Client: The target is an endonuclease from a Thermoproteota archaeon, with this sequence: MEIKEKGKKYERELVELLKKYGWHSRRIPASLLDVIATKNDRIAVFEVKFTKEEKIKILKEQVANLYDWLSFFSYYPKKEAIIAVKFKRKGWKFINVKEIKDYSISCDMINTWIPWE

The starting antibody Fv, numbered sequentially along each chain, is: VH: EVQLQESGPSLVKPSQTLSLTCSVTGDSRSLFSWSWIRKFPGNKLEYMGYIFGKIFQYYHPSLKSRISITRDTSKNQHYLQLSSVTTEDTATYYCANLRYDYWGEGTLVTVSA VL: DIVLTQSPATLSVTPGDSVSLSCRASQSLDLELHWYQQKSHESPRLLIKYGTFLLSGIPSRFSGSGSGTDFTLSINSVETEDFGMYFCQQNSTDPKTFGGGTKLEIK

Co-folded model of the target and the binder:
């Protein structure tokens, strides 16, 4: 309930963060994909989550959805599927999801993707 | 719930343009990708191309000079045009939304003098 | 172009047999390999995405394995409705390509 109401705010926040680090980025409204961004020969697609908890579960169906979107961009040599979680008062975590499986993402995990690289 | 159906001629002469229509019924508001696939005699499948909203299009390189995929949003239809056909273009043609695995029934088009 | 080589071309079995269908790619696909079924006079039906992801509504006797260049579709205890063509398909590199197919037929 609260996560759904705040999703658009955090999607916009992520877009601005990505632009700060040289990405061309935007939201795709009225779709199942939250954010897309490109930089040079890279394209990244994002599922954006917000939580008050210290961990959140991401289902394999959501991961498959990211790869479904990437399939339209096979001409990019570097394609990345990213879960971006804003943890309340603890900042962003970015996980590059390379397997179609369930993930448990916690606020204390090491990022496996970062916007400034 | 969503249904796709191809329509158009079943016989086309060499050098003519093959024109097919894909009609979409049901709630298609979440459907952004419109693909065409064909199956040749001998069960060989070819991914011909797609359009994605008004943003992207992709055509198989071997077809790029002859193919056009377009959409009429008001009629909820999308179209395949393939110009300068030869007998090598004889195939069953499918329209599809591959994201949700929606396929038309397919339509056999024969190119013959 | 990425060539997908499916083997065997034809596989004749009795209902109840368990089978494996091979798809080999000319270069690494990572996860970008999908499996379709097509029965006579029907449109293709997606069974498995990304090598291993079984779609909702597909019977659990179907499974996929592999990554990189070698992929396998397995059917545990073939049923009569499973006979037909099976195609692998890659989205890793344009042009997107299909394998030549494996025909699964009754012995």

Consultant: Everything I say about structures and binding comes from computational prediction, not from measurement.

Client: What happens with heavy-chain Phe32 to His together with light-chain Phe53 to Lys?

Consultant: That variant is predicted to bind worse than the start. The swaps make a CDR-H1 ring more polar and replace a CDR-L2 ring with a positive charge. Neither design has a reliable placement on the target, so contacts cannot explain the difference. The start remains the running best.

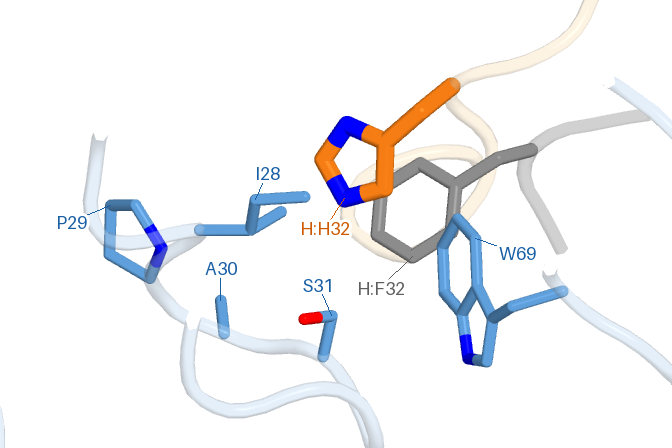
Heavy-chain Phe32 to His near target Ile28, Ala30, Ser31 and Trp69, with the old side chain gray, the new one orange and the target's residues blue. Throughout, dashed lines are the polar contacts of just the one model drawn; the discussion ignores those that don't recur across predictions.

Client: And light-chain Lys96 to Thr?

Consultant: Predicted binding is weaker, so lysine stays. Threonine removes a positive charge from CDR-L3 and has much less reach. Either could matter, but the docking is uncertain with both residues.

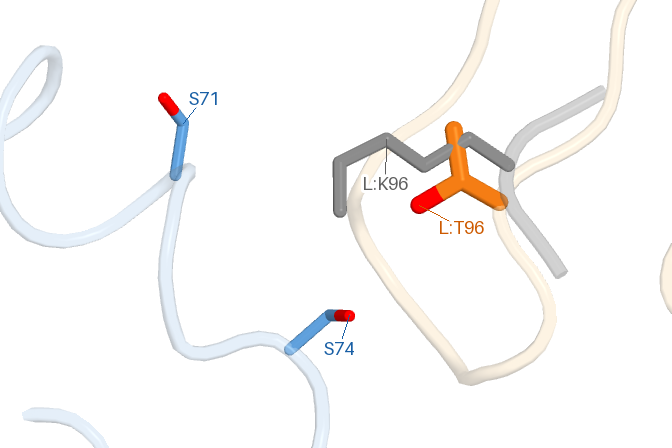
Light-chain Lys96 to Thr, with target Ser71 and Ser74.

Client: How does light-chain Leu31 to Met fare?

Consultant: It comes out about level in the prediction and is not kept. This CDR-L1 swap trades a branched hydrophobic side chain for a flexible one of similar size, and the antibody still finds no settled position.

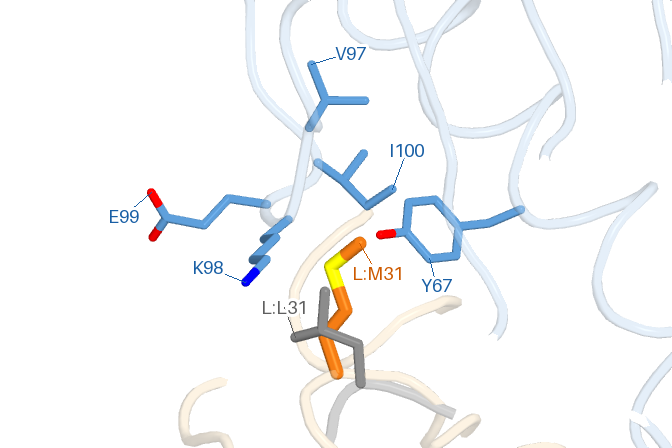
Light-chain Leu31 to Met, with target Tyr67, Lys98 and Ile100.

Client: What about heavy-chain Arg99 to Tyr with light-chain Tyr50 to Trp?

Consultant: The pair is predicted to impair binding and is dropped. It puts an aromatic ring in place of a charge in CDR-H3, and a larger ring without a hydroxyl in CDR-L2. There are no dependable contacts to say which swap is responsible.

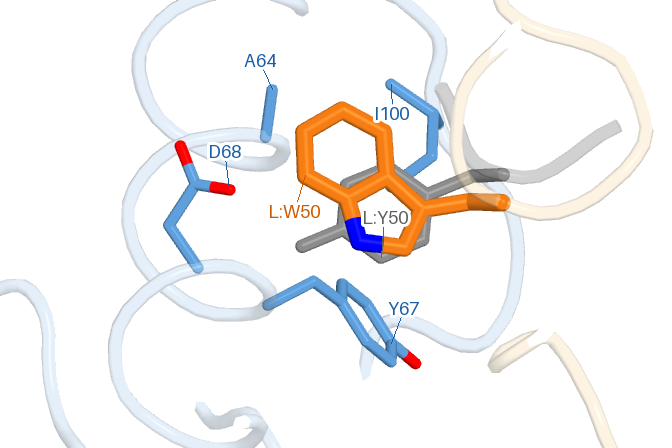
Light-chain Tyr50 to Trp, with target Ala64, Tyr67, Asp68 and Ile100.

Client: Suppose heavy-chain Tyr50 goes to Asp and light-chain Tyr50 to Glu.

Consultant: Predicted affinity decreases, and both tyrosines stay. CDR-H2 and CDR-L2 each lose a ring and gain a negative charge. Carboxylates are costly to bury, though with the binding mode unresolved that is only a possible reason.

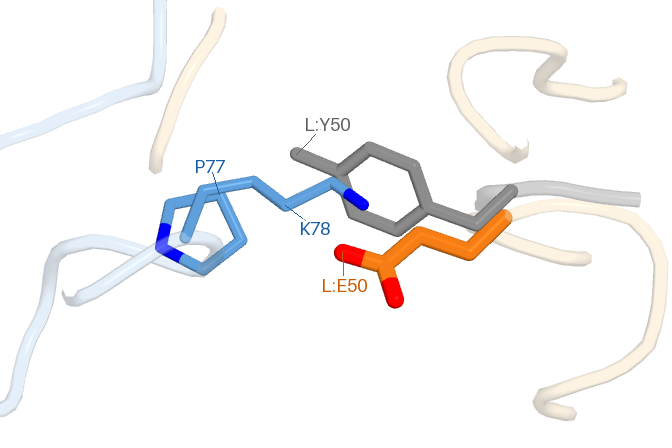
Light-chain Tyr50 to Glu near target Pro77 and Lys78, with the old binder laid onto the new pose.

Client: What does light-chain Phe53 to Ile do alone?

Consultant: It comes out behind the start in the prediction and is set aside. The position stays hydrophobic, but a flat ring becomes a side chain that branches next to the backbone. Shape may matter here, although neither model is firm enough to show how.

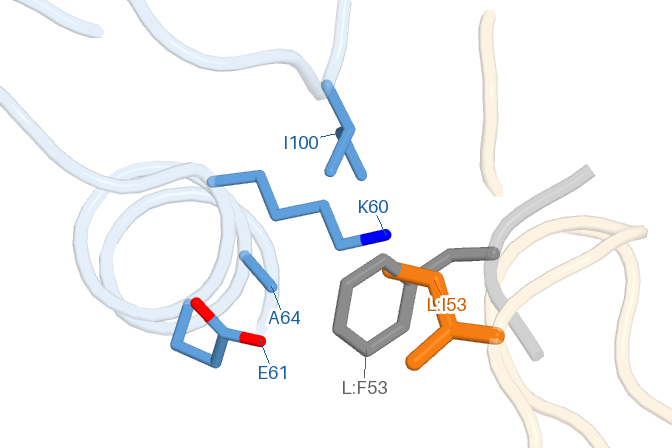
Light-chain Phe53 to Ile, with target Lys60, Glu61, Ala64 and Ile100.

Client: And heavy-chain Tyr50 to Trp with light-chain Tyr50 to Lys?

Consultant: This variant is predicted to bind worse, so the start holds. The heavy chain gets a bulkier ring and the light chain a flexible positive charge. The placement remains doubtful, leaving the cause open.

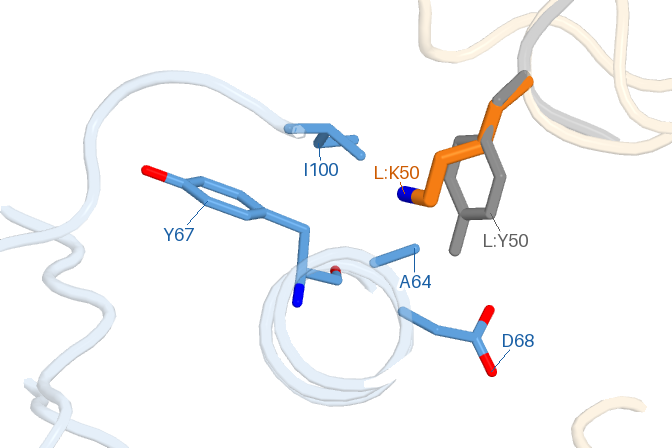
Light-chain Tyr50 to Lys near target Ala64, Tyr67, Asp68 and Ile100, with the old binder laid onto the new pose.

Client: What comes of light-chain Leu31 to Ser plus light-chain Tyr50 to Phe?

Consultant: Predicted binding is weaker, and neither swap is carried forward. Serine gives up hydrophobic surface, while phenylalanine keeps the ring but loses the hydrogen-bonding hydroxyl. Without a trustworthy complex, I cannot tie either loss to a target residue.

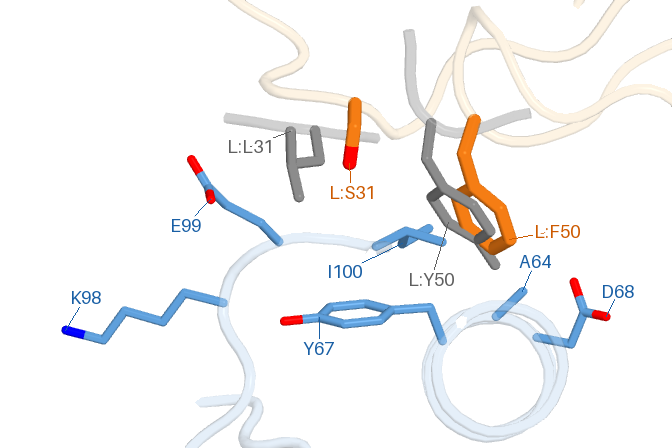
Light-chain Leu31 to Ser and Tyr50 to Phe, with target Ala64, Tyr67, Asp68, Lys98 and Ile100.

Client: How about heavy-chain Phe32 to Thr?

Consultant: Predicted affinity is essentially unchanged, and the start remains the running best. A large CDR-H1 ring becomes a small polar group, but since neither design docks convincingly, the tie says little about what the ring could offer.

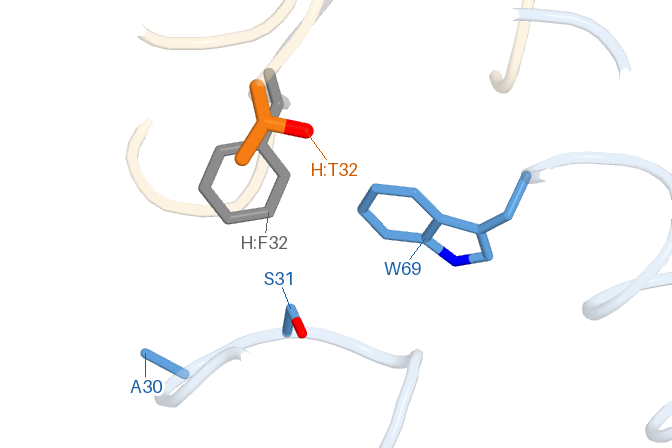
Heavy-chain Phe32 to Thr, with target Ala30, Ser31 and Trp69.

Client: What about heavy-chain Arg99 to Ser?

Consultant: It is predicted to bind far better and becomes the running best. With arginine there is no reliable placement. With serine a confident complex appears, and this CDR-H3 residue hydrogen-bonds to Asp68 in a target helix. Arginine might seem the natural partner for aspartate, so my inference is that it is too long for the space, whereas a short hydroxyl-bearing side chain fits and still satisfies the acid.

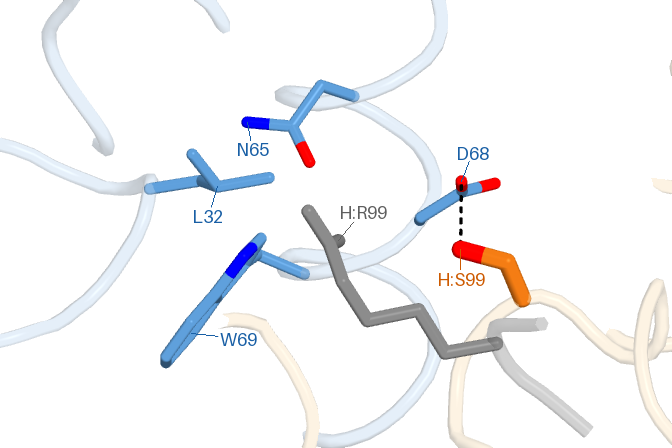
Heavy-chain Arg99 to Ser, with target Leu32, Asn65, Asp68 and Trp69.

Client: With that serine in place, what does heavy-chain Ser30 to Tyr do?

Consultant: The swap is predicted to improve binding, and this variant is the new running best. Both the old and new CDR-H1 residues rest against Leu32 in a target loop, but a ring probably covers that hydrophobic side chain more fully. Next door, heavy-chain Arg29 gains contact with target Ser31, while light-chain Asp94 loses its hydrogen bond to target Ser74, so the effect is not purely local.

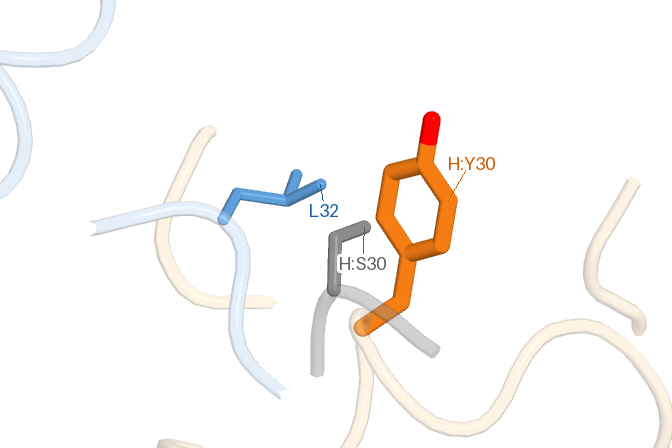
Heavy-chain Ser30 to Tyr, with target Leu32.

Client: And heavy-chain Leu98 to Met together with light-chain Lys49 to Tyr?

Consultant: Predicted affinity decreases sharply, so both are discarded. In the running best, heavy-chain Leu98 in CDR-H3 nestles against target Asp68, Trp69 and Phe72, and light-chain Lys49, a framework residue, forms a salt bridge with that same aspartate. The variant no longer docks reliably. Tyrosine cannot supply the charge and methionine may fit the aromatic patch less snugly, but their effects cannot be separated.

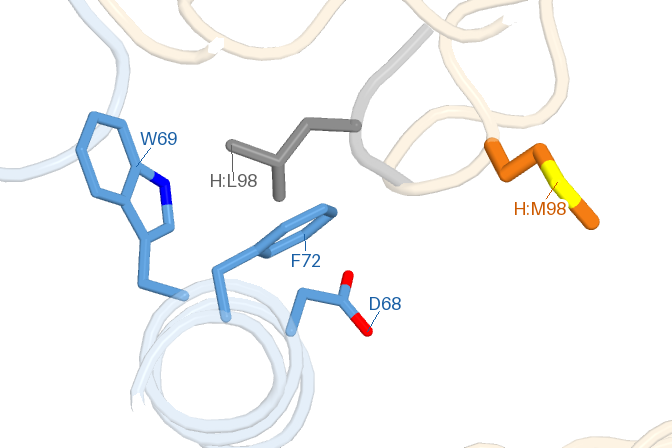
Heavy-chain Leu98 to Met near target Asp68, Trp69 and Phe72, with the variant laid onto the earlier design's pose.

Client: What if heavy-chain Tyr50 goes to Asp on its own?

Consultant: That comes out far behind in the prediction, and tyrosine stays. Its ring lies against target Phe72, and with aspartate the antibody loses its defined position. This single swap suggests that a short, charged group is a poor replacement for an aromatic surface beside that phenylalanine.

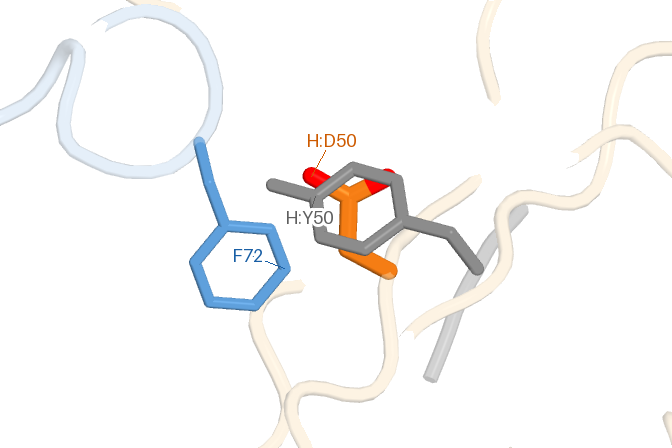
Heavy-chain Tyr50 to Asp, with target Phe72.

Client: How does heavy-chain Ser33 to Leu do with light-chain Tyr50 to Arg?

Consultant: The variant is predicted to bind much worse and is not kept. Heavy-chain Ser33 in CDR-H1 only grazes target Phe72. Light-chain Tyr50 does far more, packing against target Tyr67 and Ile100 and hydrogen-bonding to both the side chain and backbone of Asp68. After the swaps, no dependable pose remains. Arginine probably cannot reproduce that mix of ring packing and bonding, though leucine may also crowd the interface.

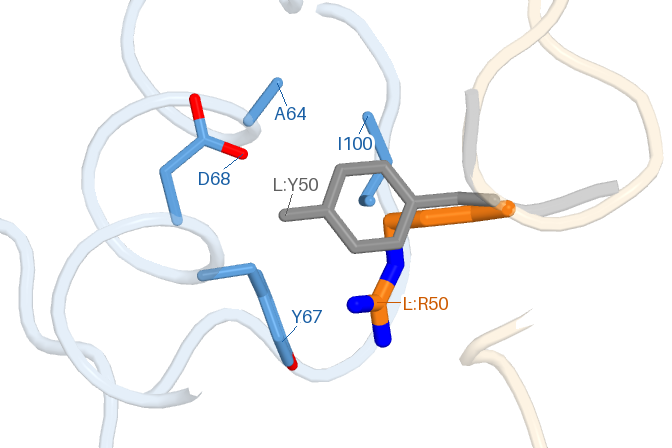
Light-chain Tyr50 to Arg near target Ala64, Tyr67, Asp68 and Ile100, with the variant laid onto the earlier design's pose.

Client: What about heavy-chain Ser99 to Gly with light-chain Lys49 to Arg?

Consultant: Predicted binding is far weaker, leaving the running best unchanged. Both original residues engage target Asp68, serine by a hydrogen bond and lysine by a salt bridge, and the variant's placement becomes uncertain. Glycine removes the hydroxyl and may loosen the loop, while arginine keeps the charge but changes its size and geometry. Either could be responsible.

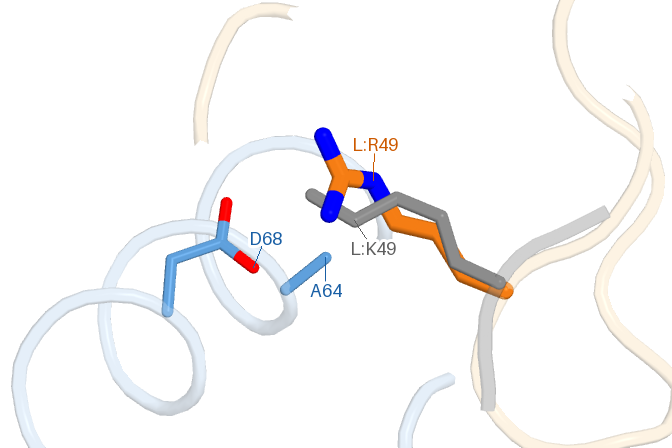
Light-chain Lys49 to Arg near target Ala64 and Asp68, with the variant laid onto the earlier design's pose.

Client: And heavy-chain Ser99 to Tyr with light-chain Tyr50 to Ile?

Consultant: Together they are predicted to impair binding severely, and both are dropped. The original residues each hydrogen-bond to target Asp68, with the light-chain ring also covering target Tyr67 and Ile100. The variant has no convincing binding mode. Isoleucine's side chain cannot hydrogen-bond, and tyrosine brings bulk back to heavy-chain position 99, so both plausibly disturb the fit around the aspartate.

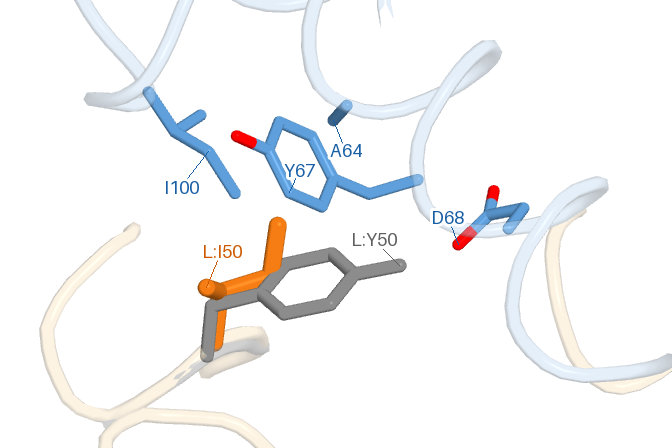
Light-chain Tyr50 to Ile near target Ala64, Tyr67, Asp68 and Ile100, with the variant laid onto the earlier design's pose.

Client: What happens with light-chain Leu31 to Phe plus light-chain Phe53 to Leu?

Consultant: The pair comes out ahead in the prediction and becomes the running best. At light-chain position 31, leucine makes no consistent contact, whereas phenylalanine reaches target Tyr67 and Ile100. At light-chain position 53, leucine keeps the old ring's contacts with target Lys60 and Ile100 but gives up Glu61. The added hydrophobic packing is an appealing explanation, though neither swap is tested alone.

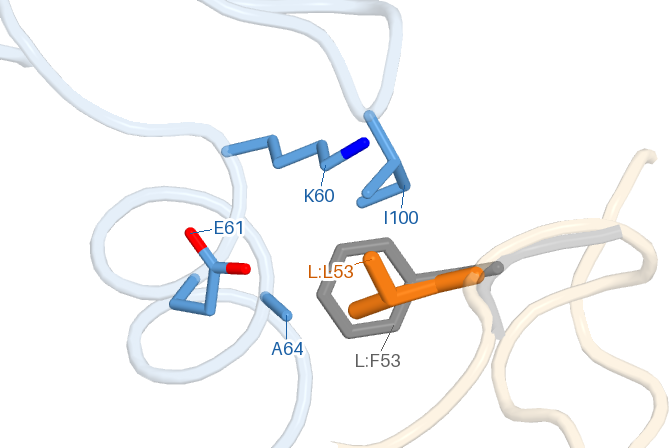
Light-chain Phe53 to Leu, with target Lys60, Glu61, Ala64 and Ile100.

Client: How about heavy-chain Ser28 to Thr with heavy-chain Ser33 to Ala?

Consultant: Predicted affinity stays about the same, so the running best stands. In CDR-H1, threonine only brushes target Ala30, as serine does. Alanine sits more closely against target Phe72, and heavy-chain Arg29 picks up contact with target Ala30. These modest changes seem tolerated, but the extra contacts bring no clear gain.

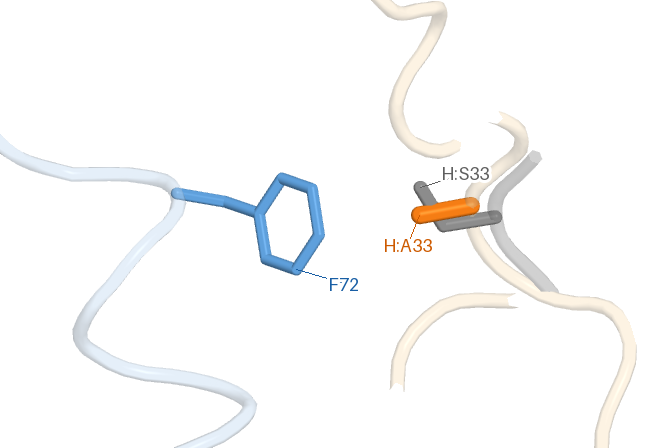
Heavy-chain Ser33 to Ala, with target Phe72.

Client: Which design is best overall?

Consultant: It carries heavy-chain Ser30 to Tyr and Arg99 to Ser, with light-chain Leu31 to Phe and Phe53 to Leu. It has a confident modelled interface and is predicted to bind far better than the start. Its sequence is: VH: EVQLQESGPSLVKPSQTLSLTCSVTGDSRYLFSWSWIRKFPGNKLEYMGYIFGKIFQYYHPSLKSRISITRDTSKNQHYLQLSSVTTEDTATYYCANLSYDYWGEGTLVTVSA VL: DIVLTQSPATLSVTPGDSVSLSCRASQSLDFELHWYQQKSHESPRLLIKYGTLLLSGIPSRFSGSGSGTDFTLSINSVETEDFGMYFCQQNSTDPKTFGGGTKLEIK

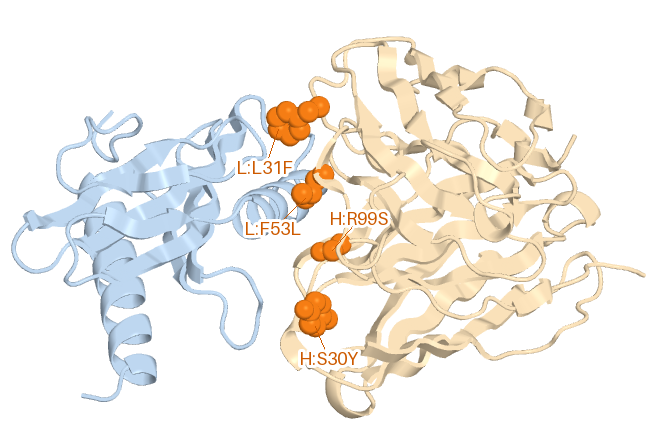
The whole final complex, with the target pale blue, the binder pale orange and side chains that differ from the start as orange spheres.

Client: So what does this target want from a binder?

Consultant: The predictions favor a close polar fit around target Asp68, provided by the small hydroxyl of heavy-chain Ser99, the charge of light-chain Lys49 and the phenol of light-chain Tyr50.

Around that center, they favor aromatic and hydrophobic side chains. Heavy-chain Phe32, Tyr50, Phe52, Phe56 and Leu98 together cover target Trp69, Phe72 and Phe73, and heavy-chain Tyr30 lies on target Leu32. Light-chain Phe31, Tyr50 and Leu53 gather around target Ile100, with the rings also meeting Tyr67. In CDR-L3 of the final model, light-chain Asn91 and Lys96 hydrogen-bond to target Ser71, and light-chain Asp94 again bonds to target Ser74. Several of these positions are never varied, so their roles rest on the modelled contacts alone.

The clearest things to avoid are arginine at heavy-chain position 99 and aspartate at heavy-chain position 50. Every variant replacing light-chain Lys49 or Tyr50 is also predicted to bind worse, though always alongside another swap. The predictions favor preserving the partners of target Asp68 and seeking gains through hydrophobic packing at the edges.